Student: The site I'm looking at centres on a phenylalanine in a helix of the target, a DUF7344 domain-containing protein. The binder is a 65-residue minibinder.

Target: MNSDTTNAEQGSGDGSLPPNEIFDLLLNRRRRHALYFLSRRVGAVSIEELADGIAHREGTKRPDDRERISTGLHHIHLPKLVEAKVVTYDPATERVERLPACERLDPYLELAETDDLVHSPCPK

Starting binder: DEKERAELEAMAEAARRFMDKLSPEVFIRFLELMKKHFKSPPWQKWYERAAEEAREALRRRRRRR

The two are predicted to dock like this:
Amino acid sequence: MNSDTTNAEQGSGDGSLPPNEIFDLLLNRRRRHALYFLSRRVGAVSIEELADGIAHREGTKRPDDRERISTGLHHIHLPKLVEAKVVTYDPATERVERLPACERLDPYLELAETDDLVHSPCPK
Amino acid sequence: DEKERAELEAMAEAARRFMDKLSPEVFIRFLELMKKHFKSPPWQKWYERAAEEAREALRRRRRRR
């Protein structure tokens, strides 16, 4: 029986994260800030912790802004990140965690983070 | 033909939107990383068009100053 030829030779980098998805995921500043926060943490974090982290990175501490961030995470950003398989979200505990595929974003996040820190967008 | 033109216009629009959120310099570095990891022909045309948009944006910025 020659079933031992089932070697996992399919290690193509064409997984779930093609270039156009990388751009789509990183277009939104809130989504970039969420990814920066997760890259600095080990294990899962709550959506509340994530929203707080994003608020601190954006330099806003008003309660209305935190709630808007949390709402956007629930309805827009986390669904996109989960669909792209870069994070996992547990609705029972409301916790988010990076998946290994998210590591493919790390070099791009490092480039983007330097720019985000130096060129903070002014409200205009 | 019309399909290809529409895809190229979508690519150019995506590049312009991206540079609205990030600097053209960072966008070019993104393209360089992507070209190294994704060498398939469809992505090659996409990168070349996007890189041209970024260089044009940088030239416009220099002329305004």

Tutor: The structures and binding changes we discuss are all computed, and none is measured. That phenylalanine is target F23, on a surface with P19, L26, L27, Y108, L111 and the acidic D115. Each design is built on the current lead and compared with it.

Student: Take V to T at binder position 26, in helix 2. The valine touches target L111 and D115. Should this be considered a gain-of-binding variant?

Tutor: Yes, it is predicted to gain binding and becomes the current lead. Threonine keeps both contacts and adds a hydrogen bond to D115. It probably fits because it offers valine's shape plus a hydroxyl for the acid.

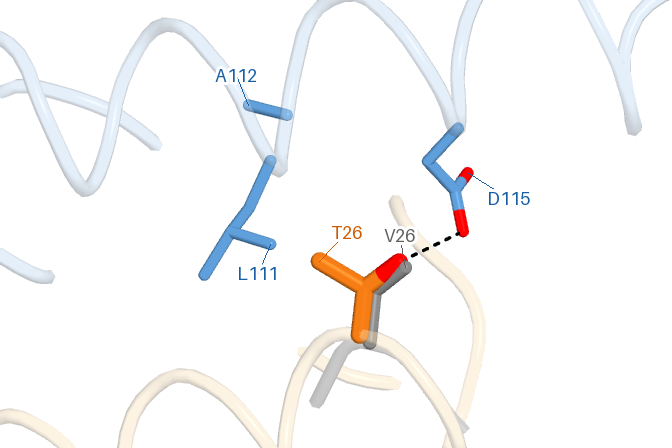
V to T at position 26 beside target L111, A112 and D115, with the old side chain gray, the new one orange and target residues blue. In every panel, a dashed line is a polar contact in that particular model; the text counts only contacts that most of the models share.

Student: What's the binding outcome of K to R at loop position 21? The lysine only grazes target L27 and R32.

Tutor: No meaningful shift is predicted, so lysine stays. Arginine rests against L27, as binder R17 now does, but these contacts apparently add little.

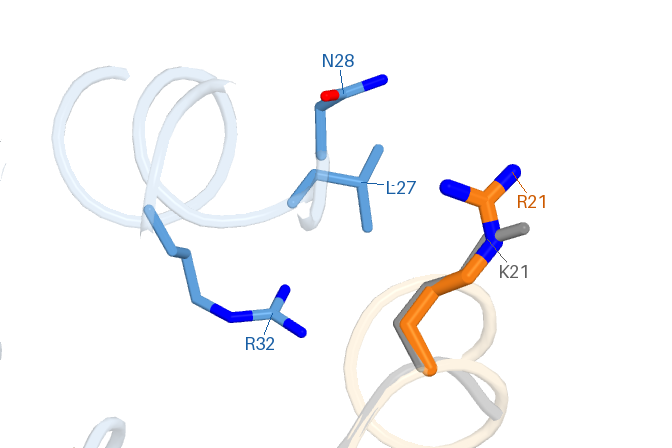
K to R at position 21 near target L27, N28 and R32.

Student: Next are F to L at position 30, F to H at 38 and W to E at 46. The old residues touch target F23, L26, Y108 and L111; L17, P18, P19 and I22; and F23, respectively. Does this compromise binding relative to the current lead?

Tutor: Yes, in the prediction, and the set is dropped. No reliable pose emerges. Replacing three aromatic side chains may remove too much nonpolar surface, though their shares can't be separated.

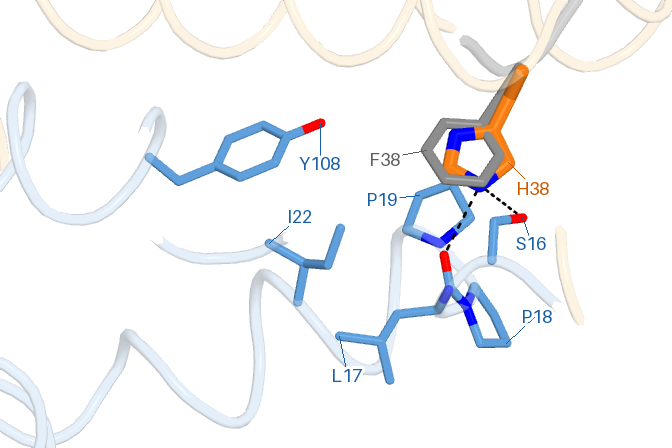
F to H at position 38 near target L17, P18, P19 and I22.

Student: Suppose E to P at position 25, F to L at 30 and M to G at 34 go into helix 2. Binder E25 has no lasting contact, F30 sits as before, and M34 touches target P19, I22, F23 and Y108. Is the complex more or less stable?

Tutor: Far less stable, as modelled, with no trustworthy pose. Two nonpolar contacts shrink, and proline and glycine can both unsettle a helix. Either could contribute.

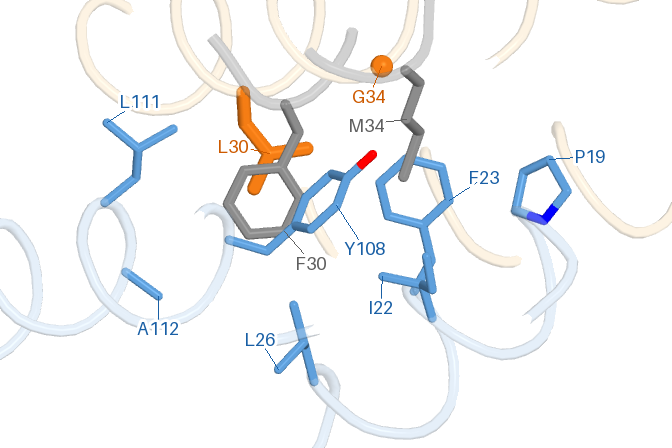
F to L at position 30 and M to G at 34 near target F23, Y108 and L111.

Student: So if I introduce M to L at position 11, in helix 1, does binding go down? The methionine makes no consistent target contact.

Tutor: No, predicted binding goes up, and this is the new lead. Leucine meets target P19, N20 and F23. Binder A14 and A15 also reach F23, while W46 leaves it. Helix 1 seems to settle more closely over the ring.

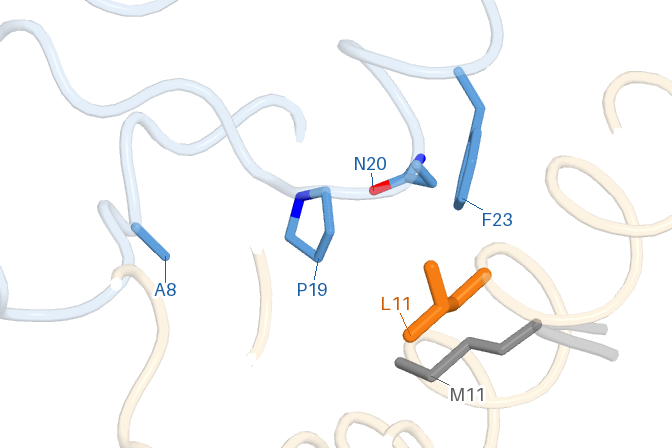
M to L at position 11 beside target P19, N20 and F23.

Student: Would K to R at position 21, F to H at 38 and Y to F at 47 likely compromise the binder's hold? Binder K21 now touches target L27, F38 spans L17 to P19 and I22, and Y47 touches P19.

Tutor: Unlikely; the hold is expected to tighten, and all three carry forward. Arginine hydrogen-bonds to the target L27 backbone. Binder H38 and F47 touch just P19, and H37 loses its bond to target Y108. The new bond might help, but arginine alone was neutral earlier, so the credit is unclear.

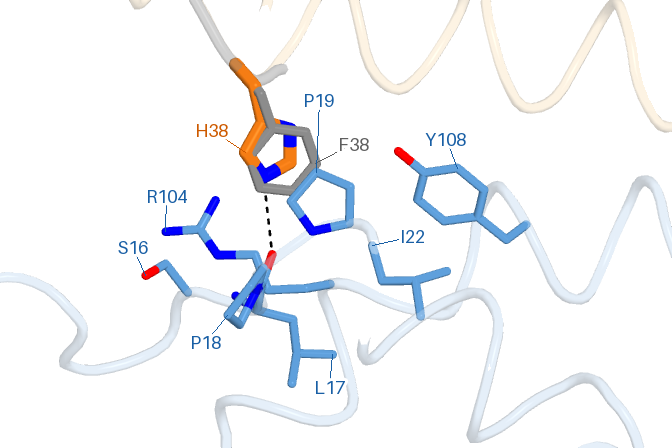
F to H at position 38 near target P18, P19 and Y108.

Student: Consider R to F at position 21, T to L at 26 and F to E at 27. Binder R21 bonds to target L27, T26 bonds to D115, and F27 touches F23. Is this a gain-of-binding variant?

Tutor: No, it loses heavily in predicted binding, and its pose is uncertain. Two hydrogen-bonding side chains disappear and a charge replaces a ring beside target F23, all plausible costs.

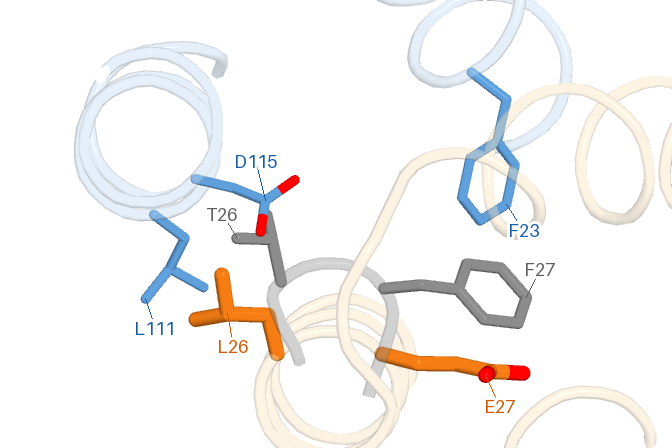
T to L at position 26 and F to E at 27 near target F23, L111 and D115.

Student: What's the outcome of L to S at position 11, F to I at 30 and M to L at 34? All three old residues touch target F23, and the last two also reach Y108.

Tutor: A large predicted reduction. Serine bonds to the target N20 backbone, but isoleucine loses F23 and L26, and leucine loses I22. Thinner nonpolar packing probably outweighs the added bond.

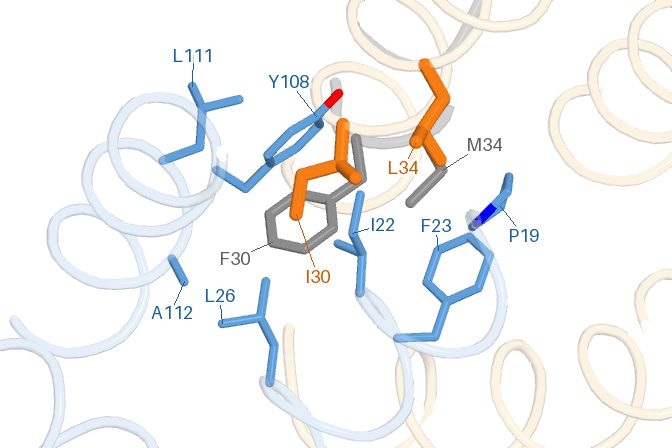
F to I at position 30 and M to L at 34 among target I22, F23, L26 and Y108.

Student: Do A to K at position 10, A to L at 14 and F to Y at 18 compromise binding? Binder A10 brushes target N20, A14 touches N20 and F23, and F18 lies against F23, L26 and L27.

Tutor: Yes, severely, by the prediction. Those contacts persist and tyrosine bonds to the target L26 backbone, but binder L22 loses target R32 and A112. Added bulk may displace the loop.

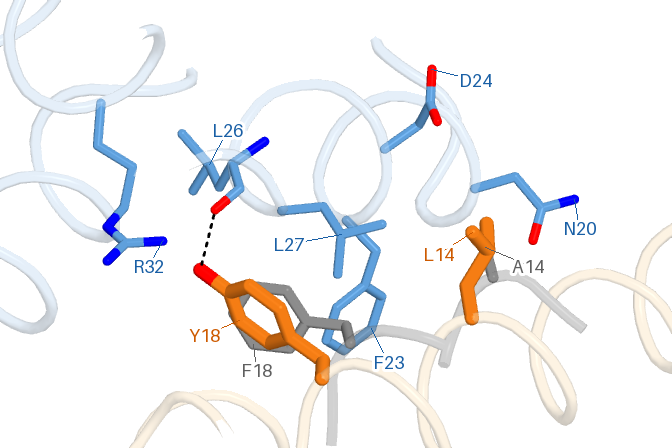
F to Y at position 18 and A to L at 14 near target N20, F23, L26 and L27.

Student: With only F to L at position 18, replacing that ring against target F23, L26 and L27, is the complex more or less stable?

Tutor: It is computed to be much less stable. Leucine misses target L26, and binder L22 again loses R32 and A112. The ring's reach may help seat the neighbouring loop.

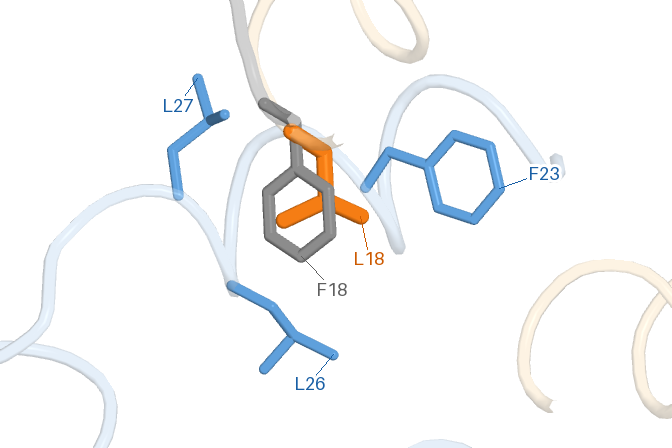
F to L at position 18 beside target F23, L26 and L27.

Student: If I introduce R to Y at position 17, where arginine just skims target L27, does binding go down?

Tutor: Yes, predicted binding drops sharply. Tyrosine also just skims L27, while binder A14 and A15 lose their target contacts. The local contact doesn't explain so large an effect.

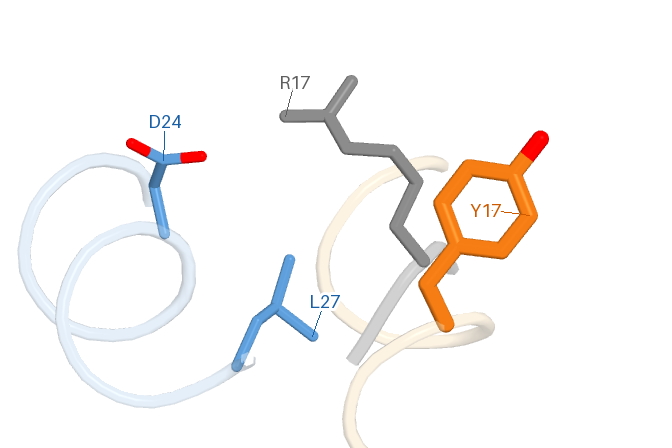
R to Y at position 17 near target D24 and L27.

Student: Would F to Y at position 18 alone compromise the hold? The phenylalanine still covers target F23, L26 and L27.

Tutor: Yes, a much weaker hold is expected, with no dependable pose. Both designs with tyrosine here fare poorly, suggesting that this nonpolar spot accommodates a hydroxyl badly.

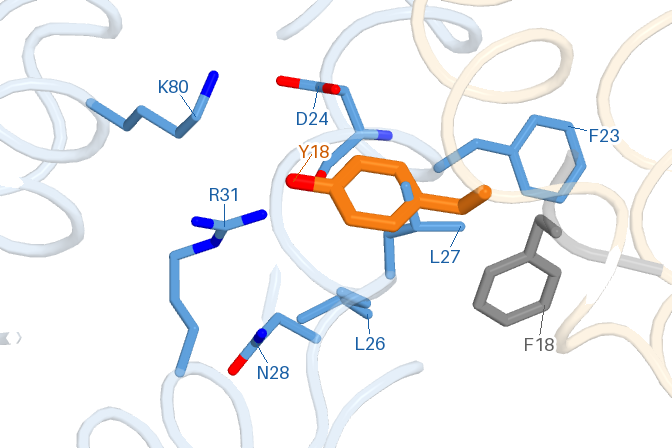
F to Y at position 18, laid onto the earlier design's pose, near target F23, L26 and L27.

Student: Is F to E at position 30 a gain-of-binding mutation? That ring touches target F23, L26, Y108 and L111.

Tutor: No, the predicted loss is large, and no convincing pose remains. Glutamate would put a charge among nonpolar side chains, which likely can't repay the cost of stripping away its water.

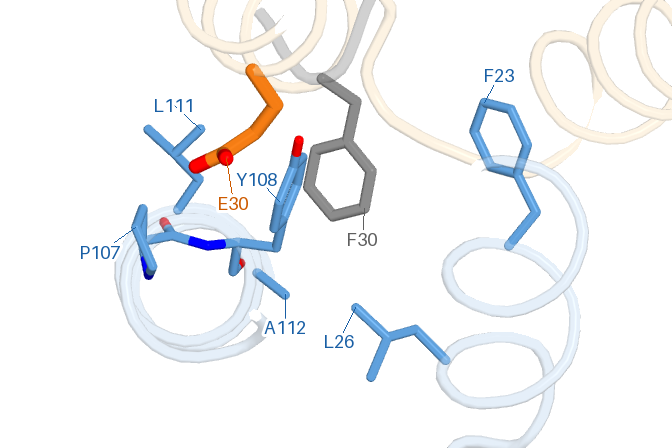
F to E at position 30, laid onto the earlier design's pose, among target F23, L26, Y108 and L111.

Student: What's the outcome of D to S at position 1, E to I at 4 and W to F at 43? Only the tryptophan has a steady contact, with target P19.

Tutor: A predicted improvement, so all three join the current lead. Binder S1 and I4 stay off the target, and F43 hardly reaches P19. The contacts don't account for the gain.

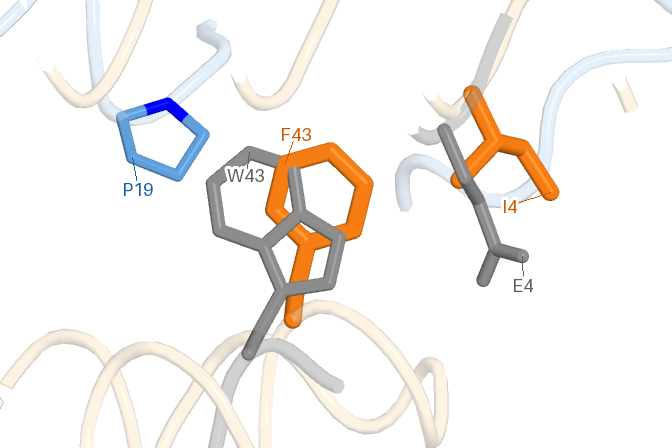
W to F at position 43 and E to I at 4, with target P19.

Student: Do I to L at position 28, P to L at 42 and E to T at 48 compromise binding? None of the old residues keeps contact with the target.

Tutor: Yes, predicted binding falls. The replacements make no lasting contact either, so any cause is probably indirect, perhaps within the binder's own fold.

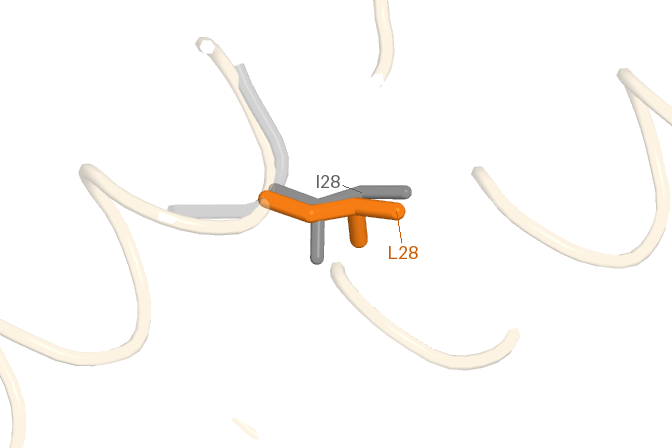
I to L at position 28, with no target residue close enough to draw.

Student: If F to L at position 18 goes into this newer lead, where the ring still meets target F23, L26 and L27, is the complex more or less stable?

Tutor: Less stable in the model. Leucine again misses L26, and binder L22 loses target R32, A112 and D115. The repeat supports the idea that the ring helps position the loop.

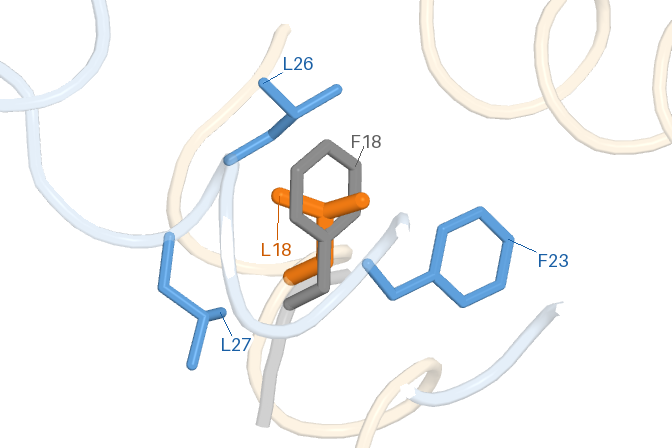
F to L at position 18 against target F23, L26 and L27.

Student: If I introduce L to R at position 11, L to I at 22 and F to W at 27, does binding go down? Binder L11 touches target P19, N20 and F23; L22 touches R32, A112 and D115; and F27 touches F23.

Tutor: Yes, it drops steeply in the prediction, and the pose moves. Tryptophan keeps target F23, but arginine and binder F30 lose it, and isoleucine retains only D115. Together they seem to disrupt the nonpolar fit.

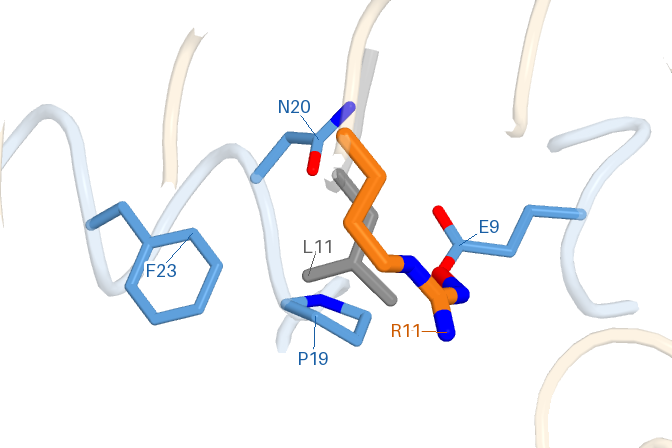
L to R at position 11 near target P19, N20 and F23.

Student: Would R to E at position 17 compromise the hold? The arginine now rests on target L27.

Tutor: Yes, the expected hold is weaker. Glutamate keeps L27, and binder H38 gains a bond to the target L17 backbone, but binder L22 loses A112. Both replacements here remove a positive charge, which might matter near acidic target D24.

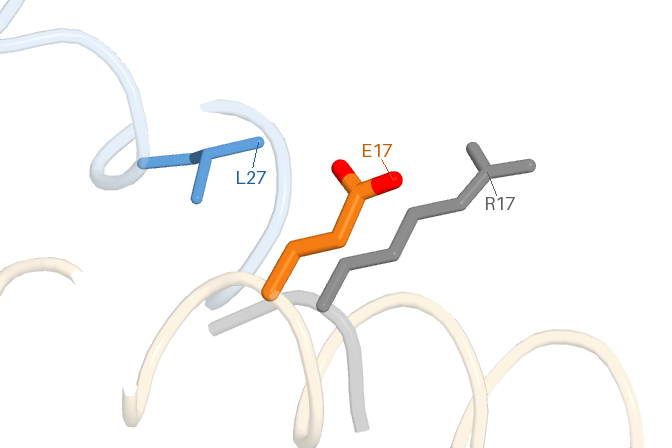
R to E at position 17 beside target L27.

Student: Take A to D at position 10, L to Q at 22 and F to Y at 47. The old residues touch target N20; R32, A112 and D115; and P19, respectively. Is this a gain-of-binding variant?

Tutor: No, it loses a great deal of predicted binding. The binder shifts, none of the new residues holds a contact, and binder T26 loses its bond to target D115. Added polarity may loosen the packing, though no single mutation can be blamed.

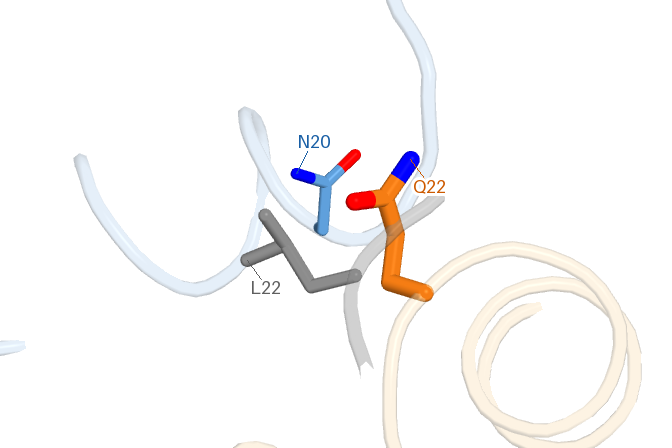
L to Q at position 22, with the old binder laid onto the new pose and target N20 drawn.

Student: Which design is best overall?

Tutor: The current lead, with S1, I4, L11, R21, T26, H38, F43 and F47. It is predicted to bind far better than the start, with a confidently modelled interface.

Final binder: SEKIRAELEALAEAARRFMDRLSPETFIRFLELMKKHHKSPPFQKWFERAAEEAREALRRRRRRR

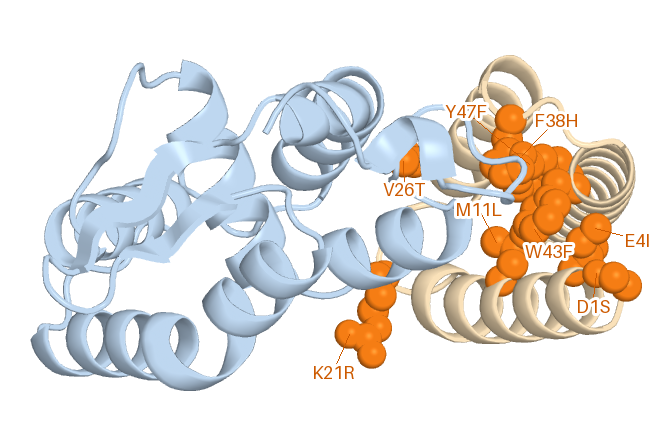
The whole final complex, target pale blue and binder pale orange, with side chains that differ from the start as orange spheres.

Student: So what does this target want from a binder?

Tutor: The predictions favor a nonpolar cover over target F23 and its neighbours: phenylalanine at binder positions 18 and 30, and leucine at 11. They also favor keeping binder A14, L22, F27 and M34, though those change only in combinations. Target D115 suits small hydroxyl side chains, binder S23 and T26, and arginine is preferred at 17. Avoid charge at 30, leucine or tyrosine at 18, and trading nonpolar packing for an extra hydrogen bond.